Target: chloramphenicol acetyltransferase from Bacteroidota (possibly a single domain of it): MIIPSKKELKKIDLNNYNRKEHYEFFKDFHEPFFGVAVEIDCTEAYQYCRLNHLSFYQFYTYQILKAVNEVKELRYRIIDHEIYDVGKLHVSATVLRTDKTFGFSRILYEDDFGSFSRGMKEEIEKVKNTEGLNLYADQYDVIHFSATPWLRFSSLSHSRHFKTGDSIPKVAVGKTLEENGRITFPVSIHVNHALVDGYHLSLVFEKLEQLLNTPAH
Starting binder, a nanobody, numbered sequentially along the chain and serving as the first reference (the best design so far): EVQLVESGGGLVQPGGSLRLSCAASGFTLSEYVMAWFRQAPGKEREFVAESRDPDKANYGASVVGRFTMSRDDSKNTVYLQMNSLRAEDTAVYYCAALDLIWLPQALFYWGQGTLVTVSS

Everything below was computed, not measured: the structures are models, and the binding outcomes are predictions drawn from a model's own scoring of the interface.

## Step 1: p.Leu98Tyr

Applied to this binder, p.Leu98Tyr was predicted to be strongly detrimental to binding the target. Leu98, at the start of CDR3, had made only slight contact with the target's Phe104, Leu133 and Leu135. The model could not place Tyr98 with confidence, so its new contacts could not be read. Tyrosine is bulkier than leucine and carries a polar hydroxyl, which may suit these nonpolar neighbors poorly. The reference was unchanged.

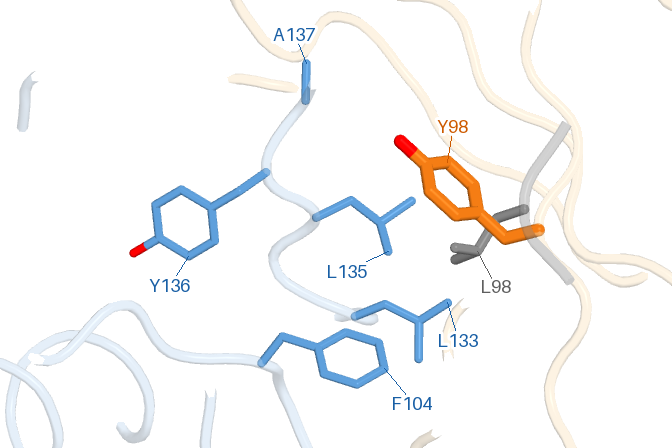
Close-up of p.Leu98Tyr near the target's Phe104, Leu133 and Leu135, with the old side chain gray, the new one orange and the target's residues blue. Each close-up shows one of several predicted models, with close polar atoms joined by dashes; some don't hold up in repeat predictions, and the text doesn't count them.

## Step 2: p.Ile101Val with p.Ala106Val

The p.Ile101Val, p.Ala106Val variant was predicted to keep roughly the affinity of the reference. Both residues sit in CDR3. Ile101 had lain against the target's Ser159 and Arg160; Val101 kept only Ser159. Ala106 had touched the target's Phe104 and made a backbone hydrogen bond to His144; Val106 kept the first and lost the second. The binder's Phe108 also lost the target's Leu135. Valine stayed nonpolar at both sites, which may be why little changed. Neither mutation was carried forward.

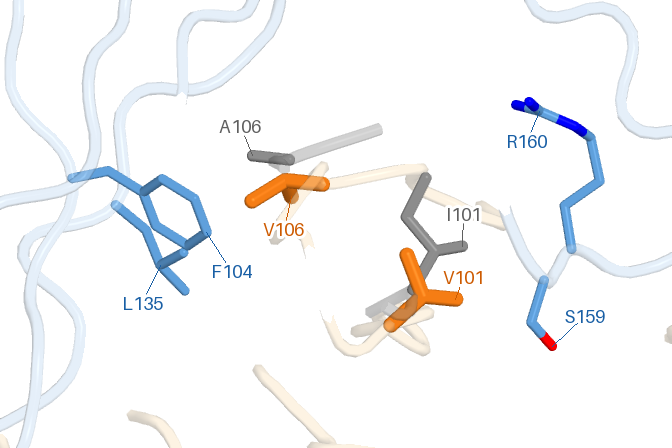
Close-up of p.Ile101Val and p.Ala106Val with the target's Phe104, Leu135, Ser159 and Arg160.

## Step 3: p.Glu50Tyr with p.Leu107Arg

With p.Glu50Tyr and p.Leu107Arg, this binder was predicted to grip the target far worse. Glu50, in CDR2, had rested against the target's Gly132, Leu133 and Leu135, its side chain hydrogen-bonding to the backbone of Leu133. Leu107, in CDR3, had covered the target's Thr164 and Asp166. Neither replacement settled into a reliable position. Tyrosine lacks glutamate's negative charge, a possible cost at position 50, but the pair left the two effects entangled. The reference stood.

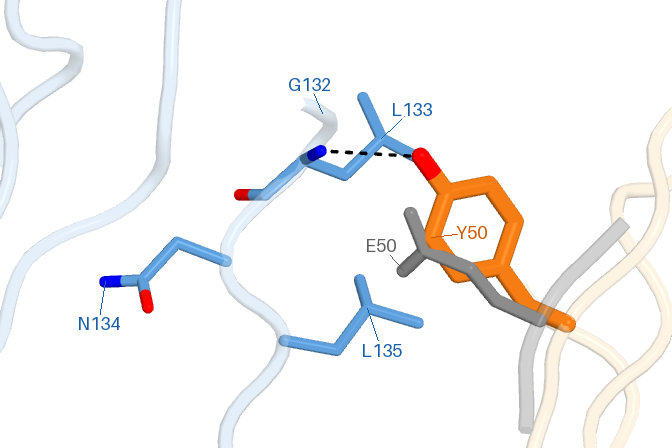
Close-up of p.Glu50Tyr with the target's Gly132, Leu133, Asn134 and Leu135.

## Step 4: p.Val33Phe with p.Glu50Ser

With p.Val33Phe and p.Glu50Ser applied to the binder, binding was predicted to go down sharply. Val33, in CDR1, had nestled against the target's Leu133, the same residue whose backbone Glu50 held by a hydrogen bond. The model was unsure of both new side chains. Serine is shorter than glutamate and uncharged, so it may have been unable to replace that bond; the larger Phe33 could equally have contributed. The reference was kept.

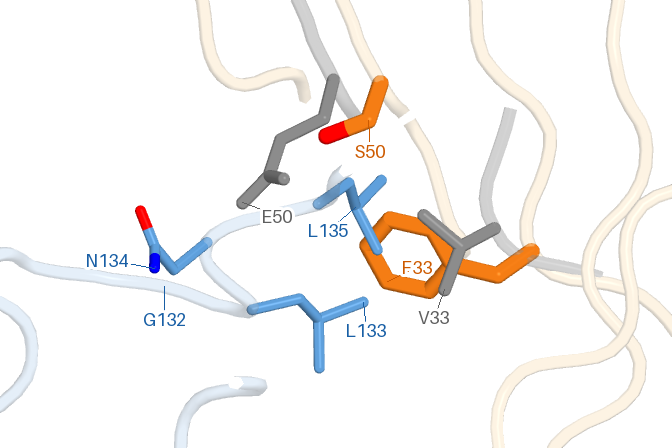
Close-up of p.Val33Phe and p.Glu50Ser with the target's Gly132, Leu133, Asn134 and Leu135.

## Step 5: p.Val33Leu with p.Gln105Phe

Given p.Val33Leu and p.Gln105Phe, the variant was expected to fall short of the reference in binding the target. Val33 had touched the target's Leu133, and Gln105, in CDR3, had lain along the target's His144 and Lys170. Neither new side chain was placed dependably. Phenylalanine gives up glutamine's polar group, which may matter beside a histidine and a lysine, though the change at Val33 could also have been responsible. The reference did not move.

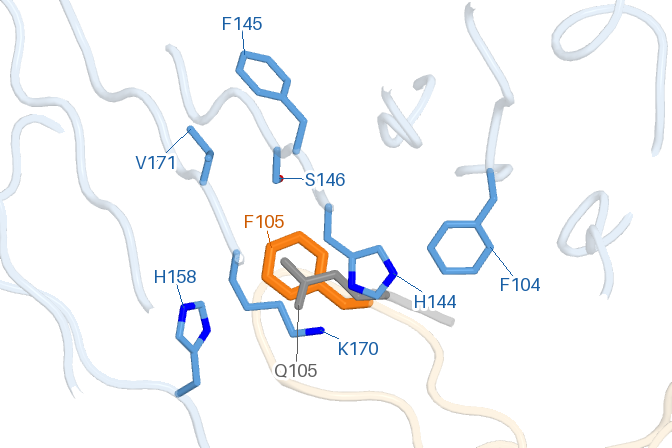
Close-up of p.Gln105Phe with the target's His144, Ser146, His158 and Lys170.

## Step 6: p.Tyr32Arg with p.Glu50Ile

Applied to this binder, p.Tyr32Arg and p.Glu50Ile were together predicted to be highly detrimental to binding the target. Tyr32, in CDR1, had packed against the target's His161, while Glu50 had made its usual contacts with Gly132, Leu133 and Leu135. No trustworthy placement emerged for Arg32 or Ile50. Isoleucine cannot make a side-chain hydrogen bond to the backbone of Leu133, a likely loss, but the share due to Arg32 was unknown. The reference remained.

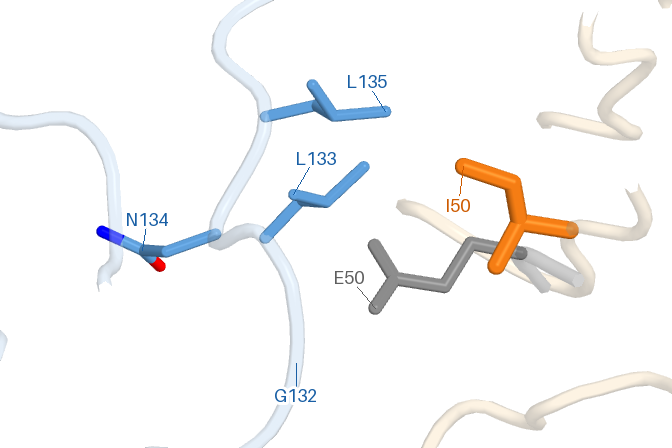
Close-up of p.Glu50Ile with the target's Gly132, Leu133, Asn134 and Leu135.

## Step 7: p.Asp99Tyr with p.Gln105Tyr

The p.Asp99Tyr, p.Gln105Tyr variant was predicted to gain affinity for the target. Both positions are in CDR3. Asp99 had leaned on the target's His161, and Tyr99 still did. Gln105 had covered the target's His144 and Lys170; Tyr105 kept both, reached His158 and hydrogen-bonded to Arg160. The binder's Pro104 lost the target's Phe104. Tyrosine offers a broad ring plus a polar hydroxyl, which may suit this mixed surface, though the pair did not show which mutation mattered more. Both were carried forward in the new reference.

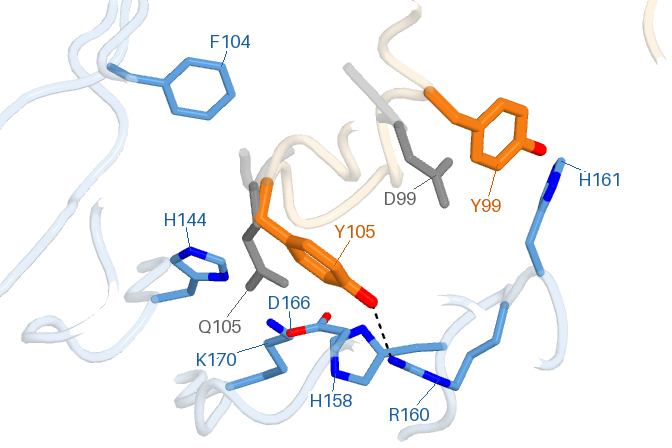
Close-up of p.Asp99Tyr and p.Gln105Tyr with the target's His144, His158, Arg160, His161 and Lys170.

## Step 8: p.Tyr99Asn with p.Tyr105Phe

With p.Tyr99Asn and p.Tyr105Phe, this binder was predicted to grip the target much worse. Tyr99 had packed on the target's His161; Asn99 found no lasting partner. Phe105 kept the target's His144, His158 and Lys170 and added Ser146, but lost the hydrogen bond to Arg160. Elsewhere, the binder's Leu100 gained the target's Phe102, while Leu98 lost Leu135 and Leu103 lost Leu156. The missing aromatic ring at 99 may have hurt, but the pair did not isolate it. The reference kept both tyrosines.

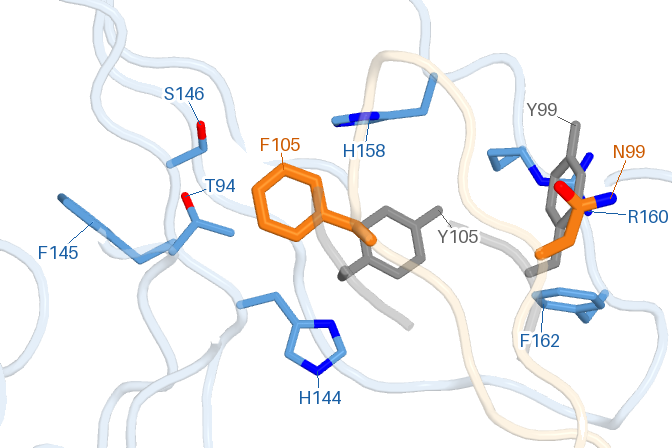
Close-up of p.Tyr99Asn and p.Tyr105Phe with the target's His144, Ser146, His158 and Arg160.

## Step 9: p.Leu103Tyr with p.Leu107Arg

With p.Leu103Tyr and p.Leu107Arg applied to the binder, binding was predicted to go down. Leu103, in CDR3, had filled in against the target's Thr148, Leu156 and His158; Tyr103 only grazed His158. Arg107 kept Thr164, adding a hydrogen bond to its backbone, but lost Asp166. The whole binder shifted: hydrogen bonds from Tyr32 to the target's His161 and from Tyr105 to Arg160 disappeared, while Trp102 gained Phe33 and His158. The bulkier, more polar Tyr103 may have fitted poorly where leucine had sat. The reference was retained.

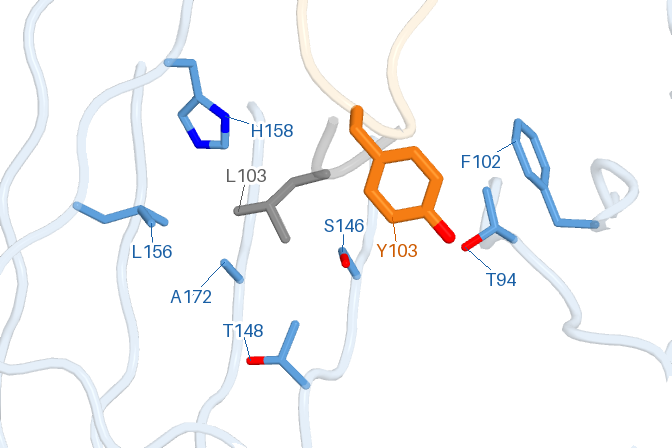
Close-up of p.Leu103Tyr with the target's Ser146, Thr148, Leu156 and His158.

## Step 10: p.Asn58Tyr with p.Ile101Val

Given p.Asn58Tyr and p.Ile101Val, the variant was expected to surpass the reference in binding the target. Asn58, in CDR2, had only brushed the target's Glu131 and Gly132; Tyr58 packed firmly against both. Val101 kept the contact with Ser159 that Ile101 had made. The hydrogen bond from Tyr105 to the target's Arg160 was lost. The larger surface of tyrosine probably helped at 58, although p.Ile101Val was not tested apart from it. Both mutations entered the new reference.

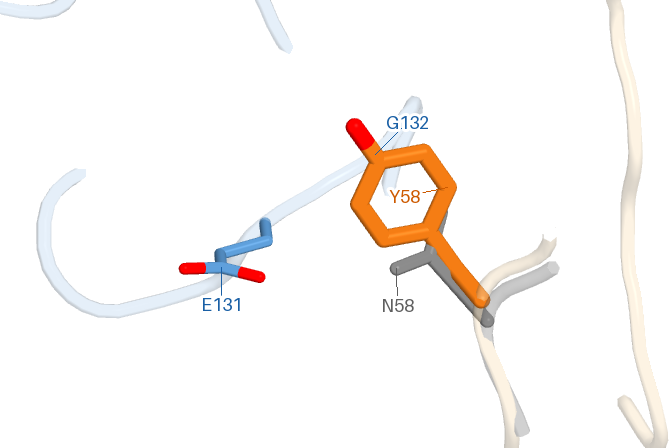
Close-up of p.Asn58Tyr with the target's Glu131 and Gly132.

## Step 11: p.Val101Leu with p.Leu107Lys

Applied to this binder, p.Val101Leu and p.Leu107Lys were together predicted to be detrimental to binding the target. Yet Leu101 still touched the target's Ser159, as Val101 had, and Lys107 still lay against Asp166, as Leu107 had. A lysine beside an aspartate might have been expected to help by charge, so the listed contacts did not explain the loss. The reference was unaltered.

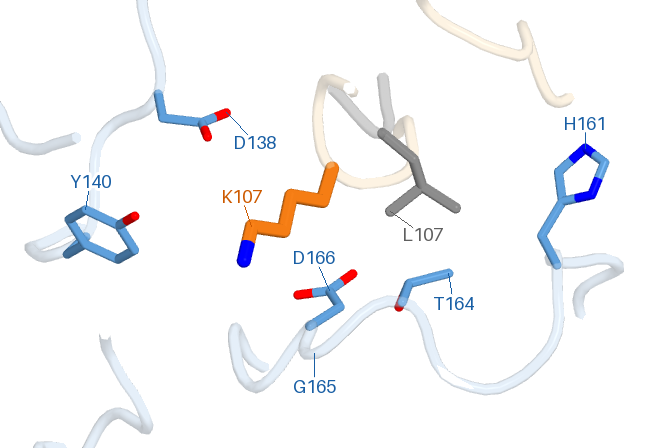
Close-up of p.Leu107Lys with the target's Asp138, Thr164 and Asp166.

## Step 12: p.Tyr58His with p.Tyr105Gly

The p.Tyr58His, p.Tyr105Gly variant was predicted to lose affinity for the target. His58 kept the target's Glu131 and Gly132. At 105, tyrosine had covered the target's His144, His158 and Lys170, whereas glycine retained only a faint touch on His144. The binder's Tyr99 gained the target's Thr164, and Pro104 exchanged Phe102 for Ser146. Glycine has no side chain to cover the surface, a plausible cause, though His58 may have contributed. The reference held.

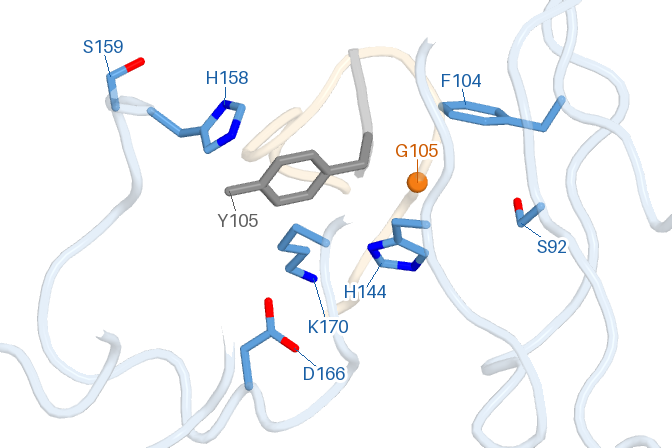
Close-up of p.Tyr105Gly with the target's His144, His158, Ser159 and Lys170.

## Step 13: p.Tyr58Asn with p.Tyr105Gln

With p.Tyr58Asn and p.Tyr105Gln, this binder was predicted to grip the target worse. Both mutations restored the starting residues. Asn58 fell back to light contact with the target's Glu131 and Gly132. Gln105 kept Lys170 and hydrogen-bonded to His158, but lost its packing on His144. Both replacements are smaller than tyrosine and lack its ring, which may explain the drop without dividing it between them. The reference kept its tyrosines.

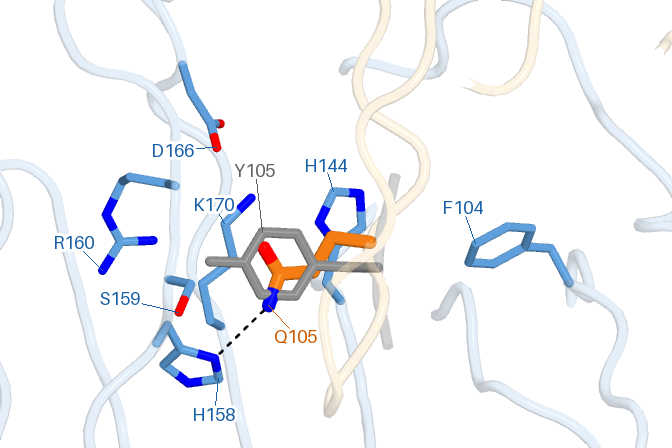
Close-up of p.Tyr105Gln with the target's His144, His158 and Lys170.

## Step 14: p.Ala106Pro

With p.Ala106Pro applied to the binder, binding was predicted to go up by a large margin. Ala106 had touched the target's Phe104; Pro106 covered both Phe104 and His144. Nearby, Tyr105 gained a side-chain hydrogen bond to the backbone of the target's Ser159, and Tyr109 packed on His161, while Leu100 lost Phe104. Proline stiffens the backbone, which may have steadied this part of CDR3; Val106, tried earlier in a pair, offered extra bulk without that rigidity. Pro106 joined the reference.

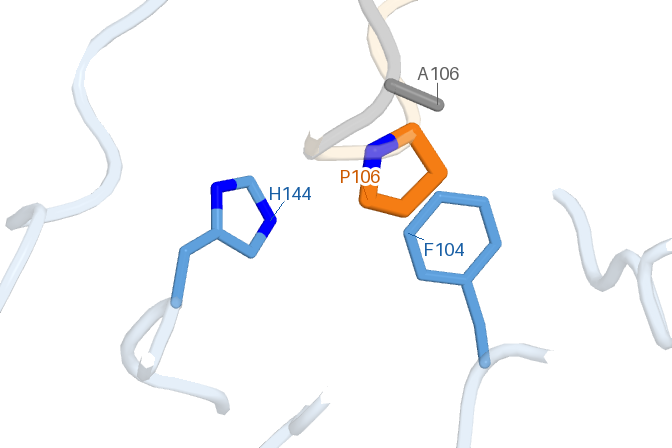
Close-up of p.Ala106Pro with the target's Phe104 and His144.

## Step 15: p.Leu98Arg

Given p.Leu98Arg, the variant was expected to fall far short of the reference in binding the target. Leu98 had lightly touched the target's Phe104, Leu133 and Leu135; Arg98 packed on Phe104 alone. The binder's Arg45 lost its salt bridge with the target's Asp138, Trp102 lost Leu151 and Leu103 lost Leu156. Leu107 gained Asp138 and Tyr140, and Phe108 a backbone hydrogen bond to Asp138. A charged side chain probably sat badly among nonpolar neighbors. The reference kept Leu98.

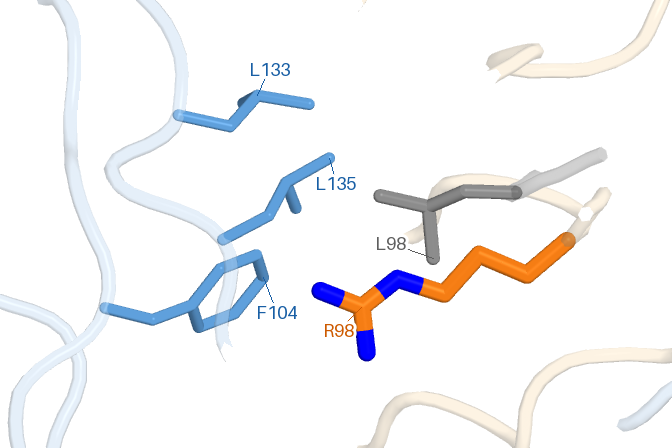
Close-up of p.Leu98Arg with the target's Phe104, Leu133 and Leu135.

## Final design

The best design was the reference from step 14, carrying p.Asn58Tyr, p.Asp99Tyr, p.Ile101Val, p.Gln105Tyr and p.Ala106Pro. It was predicted to bind far better than the starting binder.

Final binder: EVQLVESGGGLVQPGGSLRLSCAASGFTLSEYVMAWFRQAPGKEREFVAESRDPDKAYYGASVVGRFTMSRDDSKNTVYLQMNSLRAEDTAVYYCAALYLVWLPYPLFYWGQGTLVTVSS

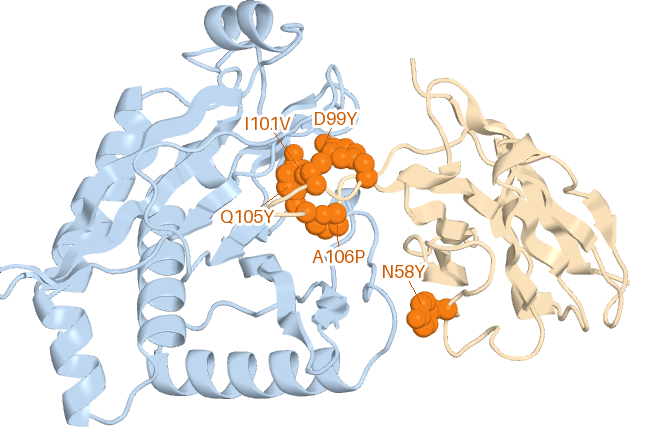
The whole final complex, with the target pale blue, the binder pale orange and the side chains that differ from the start shown as orange spheres.

## What this target wants from a binder

The predictions favor a CDR3 that is mostly nonpolar and aromatic. Position 98 wants leucine: tyrosine and arginine, each tested alone, were both strongly unfavorable. Position 106 favors proline, the clearest single gain.

Tyrosines are favored at 58, against the target's Glu131 and Gly132; at 99, against His161; and at 105, against His144 and Lys170. Their support came from paired mutations, so their separate contributions remain uncertain.

Glutamate at 50 looks important for holding the backbone of the target's Leu133. Tyrosine, serine and isoleucine there all accompanied large predicted losses, though always with a second mutation. Valine at 33, tyrosine at 32 and leucine at 103 are also best kept, on thinner, paired evidence. At 107, leucine is the safer choice, since arginine and lysine appeared only in losing pairs. Position 101 seems to tolerate isoleucine or valine.

What to avoid, then, is bulk or charge at 98, loss of the glutamate at 50, and small or non-aromatic replacements for the tyrosines at 99 and 105.